# Shaping an antibody Fv against a Sphingomonas ferredoxin family protein

The surface that the binder covers on this Sphingomonas ferredoxin family protein is made of strands, neighbouring loops and a little helix, with hydrophobic side chains lying among charged ones. The binder is an antibody Fv, numbered sequentially along each chain. All structures and binding effects here are model predictions, and none is an experimental finding.

Target: MTDPNADQSAHRPIIDRNRCEGKAACVPACPWDALVVAPLPKVARQGLSLRGILKGYAHGWQQAVLVDPSACRGCRMCEAVCPEQAIYFLSDGGR

Starting design: VH: QVQLVQSGAEVKKPGASVKVSCKVSGYTSTEYAIHWVRQAPGKGLEWMGGFYTYEDLPIYAQKFQGRVTMTEDTSTDTAYMELSSLRSEDTAVYYCATLERRDGPGKYLYPWGQGTLVTVSS VL: QSVVTQPPSVSAAPGQKVTISCSGSSSDFERLFVSWYQQLPGTAPKLLIYDNSKRESGIPDRFSGSKSGTSATLGITGLQTGDEADYYCGTYERGTGYVVFGGGTKLTVL

Backbone model:
Amino acid sequence: MTDPNADQSAHRPIIDRNRCEGKAACVPACPWDALVVAPLPKVARQGLSLRGILKGYAHGWQQAVLVDPSACRGCRMCEAVCPEQAIYFLSDGGR
Amino acid sequence: QVQLVQSGAEVKKPGASVKVSCKVSGYTSTEYAIHWVRQAPGKGLEWMGGFYTYEDLPIYAQKFQGRVTMTEDTSTDTAYMELSSLRSEDTAVYYCATLERRDGPGKYLYPWGQGTLVTVSS
Amino acid sequence: QSVVTQPPSVSAAPGQKVTISCSGSSSDFERLFVSWYQQLPGTAPKLLIYDNSKRESGIPDRFSGSKSGTSATLGITGLQTGDEADYYCGTYERGTGYVVFGGGTKLTVL
């Protein structure tokens, strides 16, 4: 259950750019359609680890992107379905 | 009420770059997304991409991938679209607009900026 | 990217009714939500209809929208000379975040 006036930033997903492979399991799992998959622009690739770079070449730099944060209700389904464990929420203490 | 005000008309030579600005006012949230749409003379609307402030990332139309850069300066609430390696075919009016959702599941563009004419001539 | 098709032009006399169609190239269009934009000469586009059939604030009820299958329709009744404009349908593609416009329809009021 989400409070519509509660701290929305604490209930929103963060995508680990080094783990995400753009497999898009999170996109259909979001009941509020808050996520898309799109390629990272070149400048955003500069911060990736070696693992992230190798994945990017393999998968066309595809990443999940939270395009509608106000639609997110914090259900965490996107985290649960991610095959690369690339999605987390800050309320987890940064795991 | 939200308003989008764009920079003035530009004349450029082939091979140059242009950077168009779009100042956002009247918006109380930083979670807006500014999209860019161009329209060549006598032609239809062509979506170029959008910038999502929350993720600090753009999503580009595939046609413009590699030539376009979309950014935002949150300290001034100003979005920018830069198009490089200009050709005569890039002559168009360039619009910024906000991608929004209302009381339903769809998204659409409103409001729109007034447009910026970019002319590329040799 | 998906393709959305509109007739290039339509015309009718003042007081009459016109419809403008918007057709998707794939069955995925059935799940999309259509918006309609009016562009008066020399101006930026203006949102008329969103979510297939809902009117934007300040848009008179002689403008209507509907969607069925792979086709959407903008209806305009009681045509006025001030309705002479270009009309675009648009969609937002979930999953990719792409916006797609139809090619536009020029309405002439004779």

Each trial is compared with the parent, the best design up to that point.

## Trial 1: heavy-chain Y54R, light-chain G95L

The Y54R/G95L variant is predicted to have much lower affinity. In the parent, CDR-H2 Y54 rests against target R12, L66 and P69, while CDR-L3 G95 makes a backbone hydrogen bond with target V37. The variant cannot be placed reliably, so neither change can be singled out.

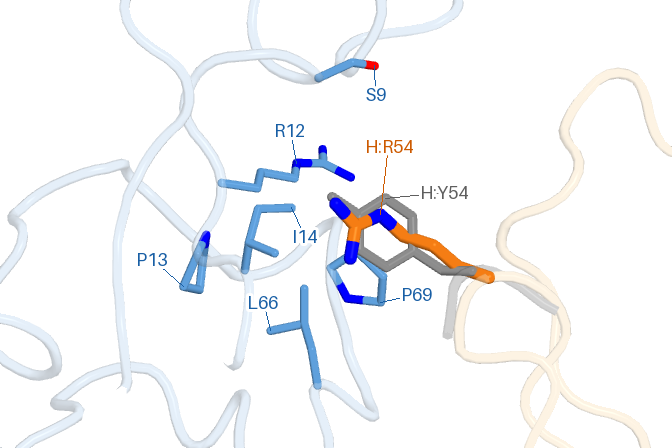
Heavy-chain Y54R near target R12, L66 and P69, with the old side chain gray, the new one orange and target residues blue. The close-ups each come from a single predicted structure, whose polar contacts are dashed; the text goes by what most predictions agree on, which may be fewer bonds.

## Trial 2: heavy-chain Y52R and E55A

Predicted affinity after Y52R and E55A stands far below the parent's. In CDR-H2, Y52 covers target V67, and E55 forms a salt bridge with target R17 and a hydrogen bond to the L66 backbone. Alanine can make neither side-chain bond, and arginine brings charge to a hydrophobic spot. Either could matter, but the variant's pose is uncertain.

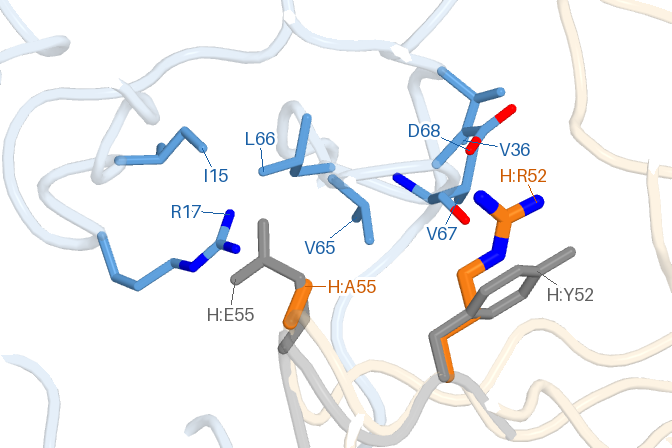
Heavy-chain Y52R and E55A overlaid on the parent's pose, near target R17, L66 and V67.

## Trial 3: heavy-chain Y52K and R101M

With Y52K and R101M, the model has the binder holding the target much more loosely. CDR-H3 R101 pairs with target D68 and hydrogen-bonds to S70, roles methionine cannot fill, and the ring over target V67 is also removed. No dependable pose emerges to separate these effects.

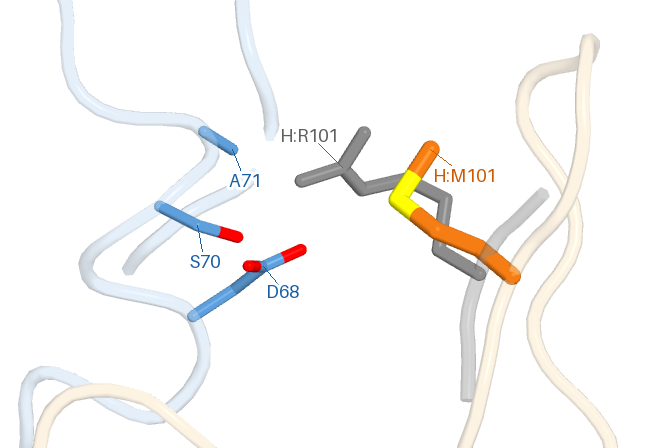
Heavy-chain R101M overlaid on the parent's pose, near target D68, S70 and A71.

## Trial 4: heavy-chain E31R and Y54H

With E31R and Y54H installed, the binder is expected to be about equivalent. CDR-H1 position 31 loses its salt bridge to target R12, and H54 keeps only target P69. The pose shifts: heavy-chain E55 leaves target L66, while heavy-chain P105 meets target W32. New contacts may offset the losses.

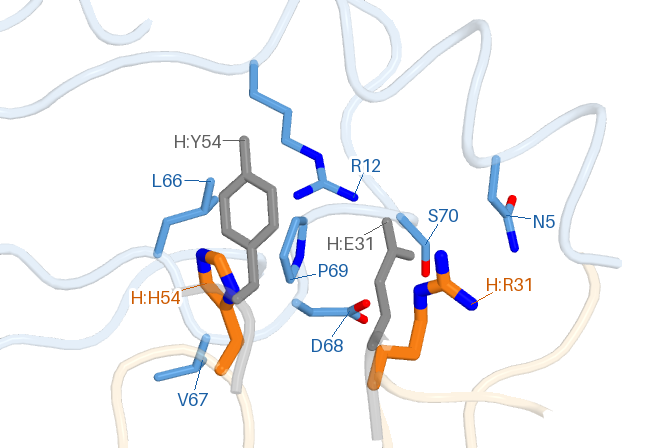
Heavy-chain E31R and Y54H near target R12, L66 and P69.

## Trial 5: heavy-chain L57F, light-chain R94E

The L57F/R94E variant is computed to raise affinity greatly. In CDR-H2, L57 touches target L40 and P41, whereas the broader F57 ring also reaches R17, A38, P39, Q63 and V65. In CDR-L3, E94 turns a salt bridge with target D33 into a meeting of like charges. The contacts point to the ring as the likelier source of the gain, though it is not tested alone. Both changes enter the parent.

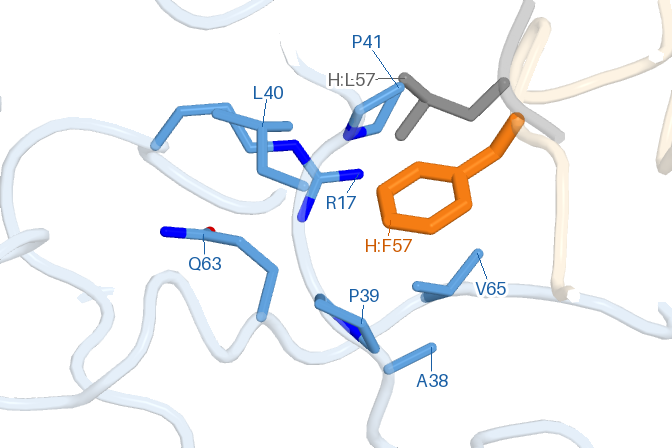
Heavy-chain L57F among target R17, A38, P39, L40, P41, Q63 and V65.

## Trial 6: heavy-chain Y54R

Modelled affinity after Y54R alone falls far below the parent's. Arginine still touches target R12 and P69 but loses L66. Replacing a ring with a positive charge beside target R12 is a plausible cause.

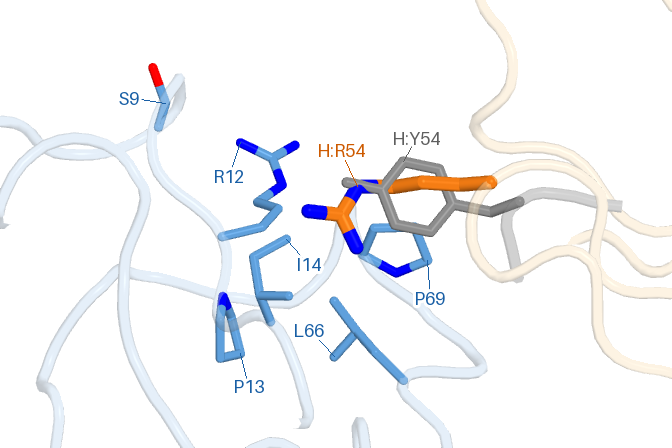
Heavy-chain Y54R beside target R12, L66 and P69.

## Trial 7: heavy-chain Y52G, light-chain E94Q

With Y52G and E94Q, predicted binding is much looser, and the pose is unresolved. Glutamine should ease the repulsion from target D33, so suspicion falls on glycine, which leaves no side chain to cover target V67.

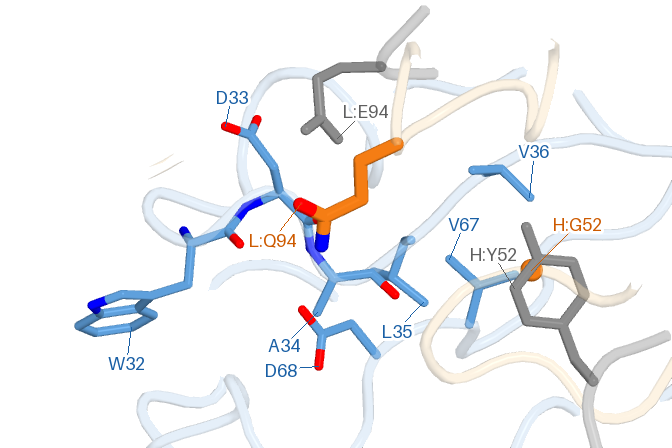
Heavy-chain Y52G and light-chain E94Q overlaid on the parent's pose, near target D33 and V67.

## Trial 8: heavy-chain Y54W, light-chain E94K

With Y54W and E94K installed, the model expects a stronger binder. W54 gives up target R12, keeps P69, reaches V67 and hydrogen-bonds to the L66 backbone, presumably through its indole NH. K94 restores the salt bridge with target D33. Either or both may help, and both are carried forward.

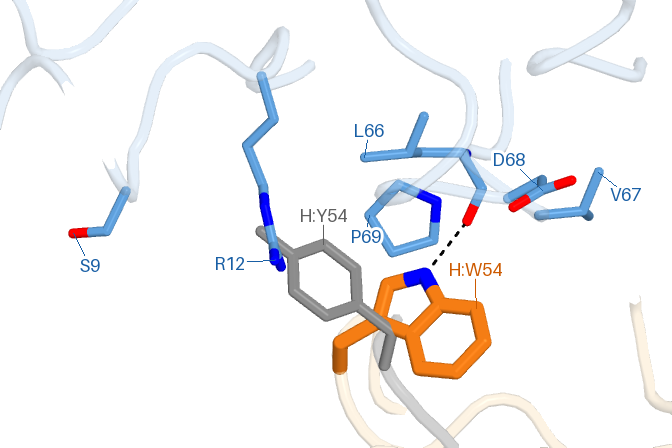
Heavy-chain Y54W near target L66, V67 and P69.

## Trial 9: heavy-chain Y52A

The Y52A variant shows a large predicted drop in affinity. Alanine no longer reaches target V67, and heavy-chain E55 loses its hydrogen bond to the target L66 backbone. This single change suggests that tyrosine both covers the valine and steadies neighbouring contacts.

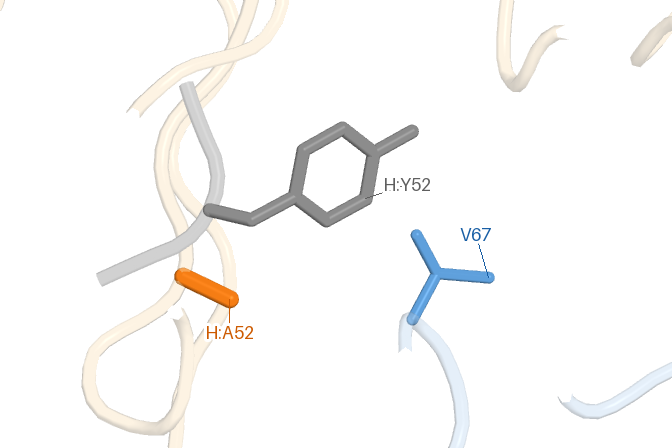
Heavy-chain Y52A opposite target V67.

## Trial 10: heavy-chain K107R

Computed affinity after K107R stands above the parent's. This CDR-H3 position keeps its salt bridge with target D68 and adds hydrogen bonds to the backbone of target W32 and D33. Arginine's broad guanidinium group can serve several acceptors at once, which probably explains the gain. R107 joins the parent.

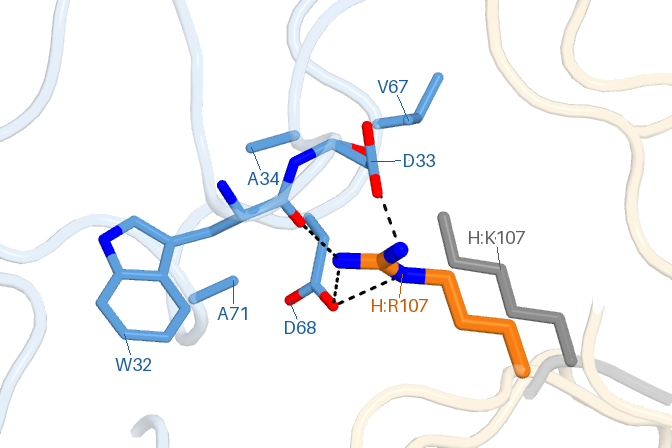
Heavy-chain K107R near target W32, D33 and D68.

## Trial 11: heavy-chain I59R

I59R is modelled to bind the target much more loosely. In the parent, CDR-H2 I59 lies against target A38. A long, charged side chain may not suit this nonpolar spot, although the variant gives no trustworthy pose to confirm it.

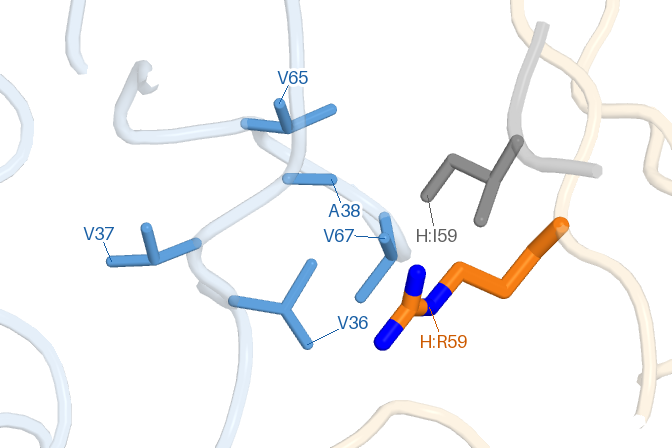
Heavy-chain I59R near target A38, V65 and V67.

## Trial 12: light-chain G95H

With G95H installed, the binder is predicted to be weaker. Histidine touches target V27, but the backbone hydrogen bond to target V37 disappears, as does the salt bridge from light-chain K94 to target D33. A side chain here may disturb how CDR-L3 sits.

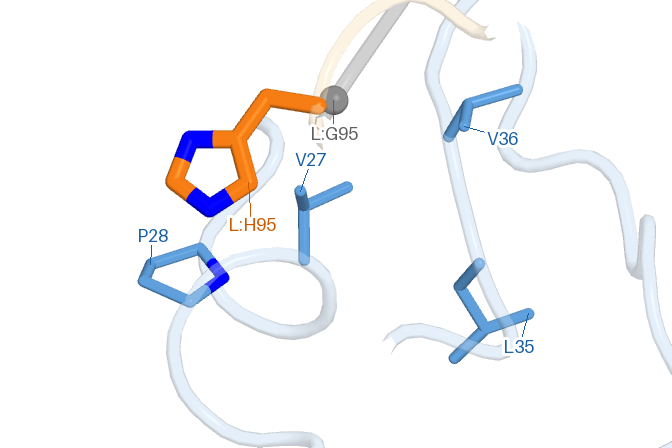
Light-chain G95H near target V27, P28 and V36.

## Trial 13: heavy-chain I59T, light-chain G97D

The I59T/G97D variant sharply reduces computed affinity. Threonine offers target A38 less hydrophobic surface, and aspartate adds charge where CDR-L3 G97 only grazes target V36. With the pose in doubt, their contributions remain unknown.

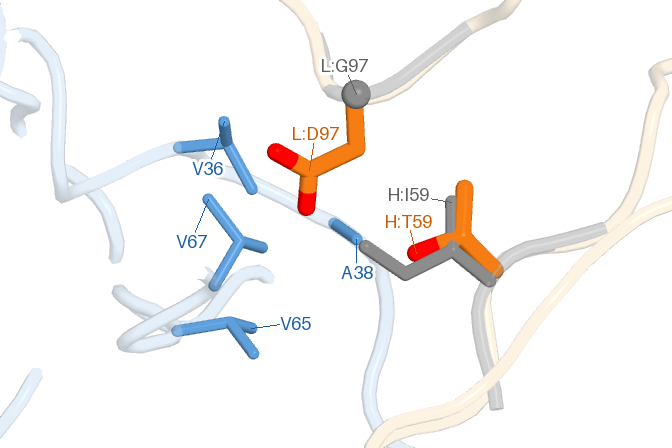
Heavy-chain I59T and light-chain G97D overlaid on the parent's pose, near target V36 and A38.

## Trial 14: heavy-chain Y52W, light-chain G95Y

Expected affinity after Y52W and G95Y lies far below the parent's. W52 keeps its contact with target V67 and adds a hydrogen bond to that residue's backbone. Y95 meets target V27 and P28 while retaining the bond to V37. These contacts do not explain the drop; strain from the extra bulk is one possibility.

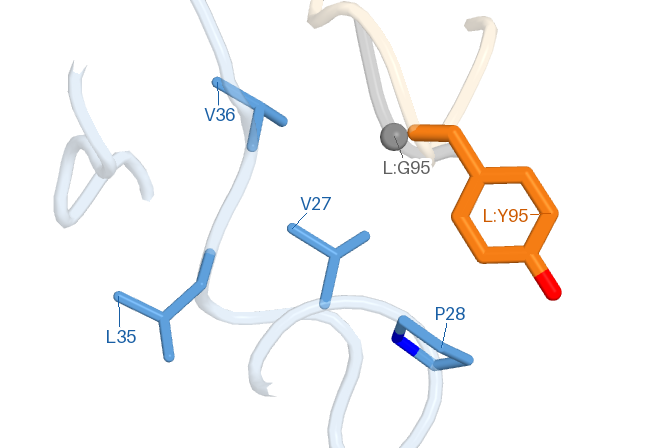
Light-chain G95Y near target V27 and P28.

## Trial 15: heavy-chain Y27Q, light-chain G97A

With Y27Q and G97A, the model predicts looser binding. CDR-H1 position 27 has no lasting contact with the target before or after. A97 presses on target V36, and light-chain G95 loses its hydrogen bond to target V37. Even a methyl group may displace the loop, though an indirect effect of Y27Q is possible.

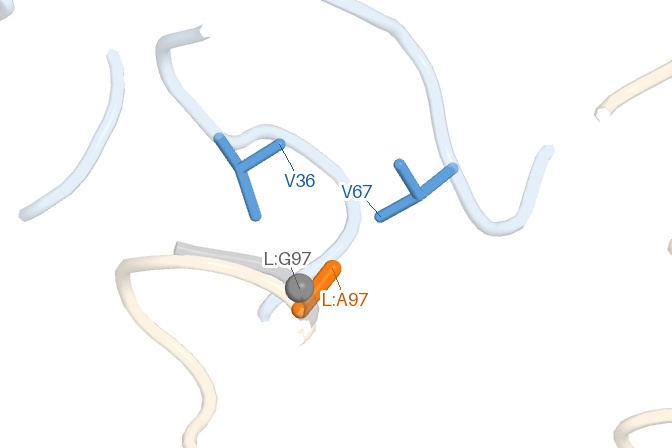
Light-chain G97A near target V36 and V67.

## Trial 16: heavy-chain R101G, light-chain T96S

With R101G and T96S installed, the binder is expected to be far weaker. G101 loses the contacts with target D68, S70 and A71, and heavy-chain R107 loses its bonds to the target W32 and D33 backbone. Light-chain K94 picks up target D68, apparently without making up the loss. CDR-L3 position 96 only brushes the target either way, so R101G is the likelier cause.

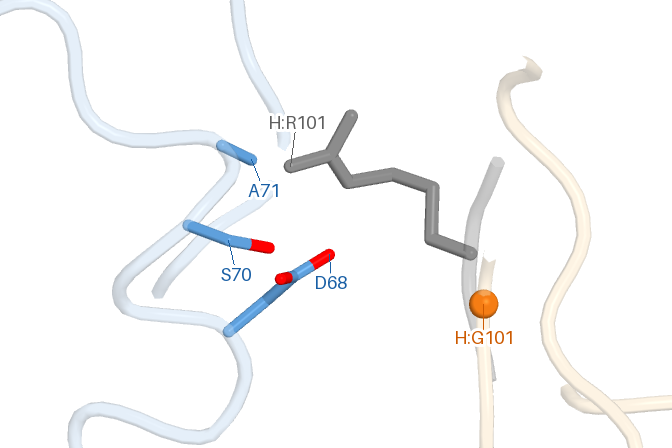
Heavy-chain R101G near target D68, S70 and A71.

## Trial 17: light-chain G97L

The G97L variant lowers predicted affinity greatly, and its placement is uncertain. The parent's glycine makes only glancing contact with target V36. Since alanine and aspartate here also appear in weaker predicted binders, the loop may lack room for a side chain or need glycine's backbone freedom.

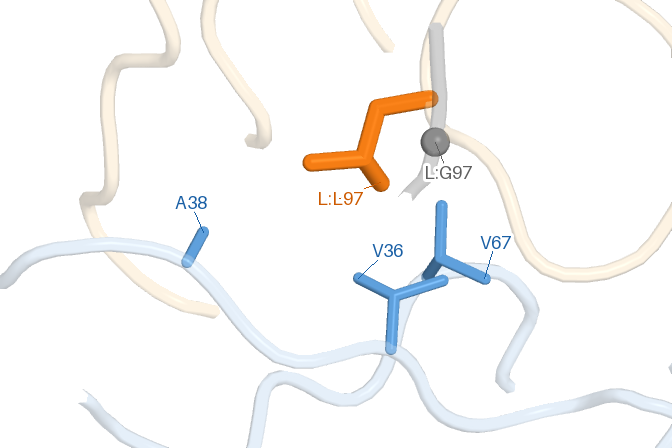
Light-chain G97L near target V36, A38 and V67.

## Trial 18: heavy-chain F57D and R101L

Modelled affinity after F57D and R101L sits far below the parent's, and the binder adopts a different pose. D57 leaves the patch around target P39 and P41 and merely skims R73, while L101 makes no stable contact. Removing a hydrophobic anchor and a charged one together plausibly undoes the original fit.

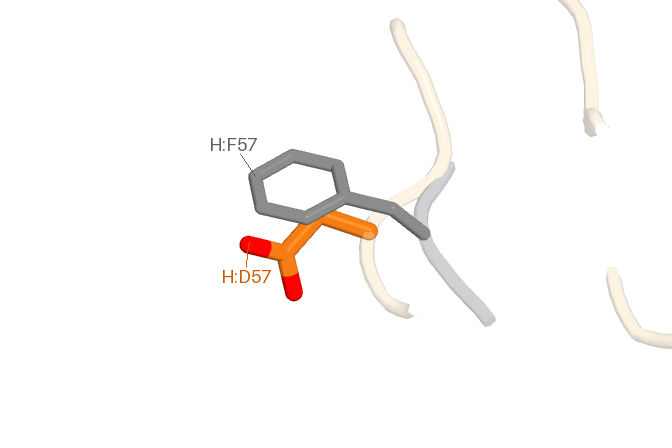
Heavy-chain F57D with the parent laid onto the new pose, where no target residue is close enough to be drawn.

## The final design

The best design comes from trial 10 and carries heavy-chain Y54W, L57F and K107R with light-chain R94K. Its interface is confidently modelled, and its predicted binding is far stronger than that of the starting design.

Final design: VH: QVQLVQSGAEVKKPGASVKVSCKVSGYTSTEYAIHWVRQAPGKGLEWMGGFYTWEDFPIYAQKFQGRVTMTEDTSTDTAYMELSSLRSEDTAVYYCATLERRDGPGRYLYPWGQGTLVTVSS VL: QSVVTQPPSVSAAPGQKVTISCSGSSSDFERLFVSWYQQLPGTAPKLLIYDNSKRESGIPDRFSGSKSGTSATLGITGLQTGDEADYYCGTYEKGTGYVVFGGGTKLTVL

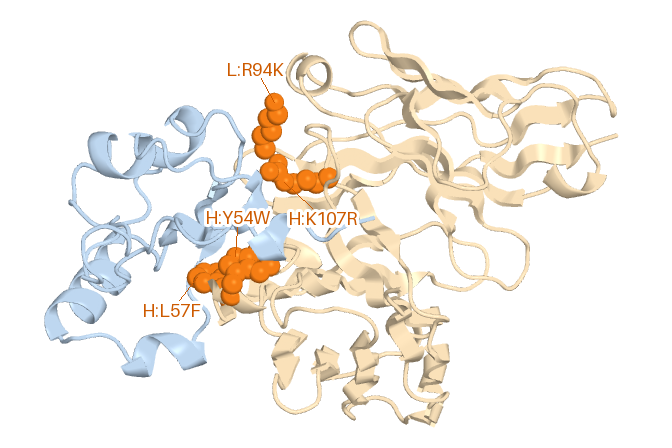
The whole final complex, with the target pale blue, the binder pale orange and side chains that differ from the start as orange spheres.

## What this target wants

The predictions favor a largely aromatic CDR-H2. Heavy-chain Y52 covers target V67, W54 sits by target L66 and P69, and F57 spreads from target A38 through P41 to V65, with heavy-chain I59 adding nonpolar contact at A38.

Around that core they favor complementary charges, with arginine at heavy-chain 101 and 107 for target D68 and the nearby hydrogen-bond acceptors. The best design also pairs heavy-chain E55 with target R17, heavy-chain E31 with target R12 and light-chain K94 with target D33. The last two pairings appear negotiable, since variants lacking them hold level or improve alongside another change.

In CDR-L3, the predictions favor glycine at light-chain 95 and 97, where the loop meets target V36 and V37. They argue against adding bulk there, shrinking heavy-chain Y52, placing arginine at heavy-chain 54 or 59, and removing heavy-chain R101.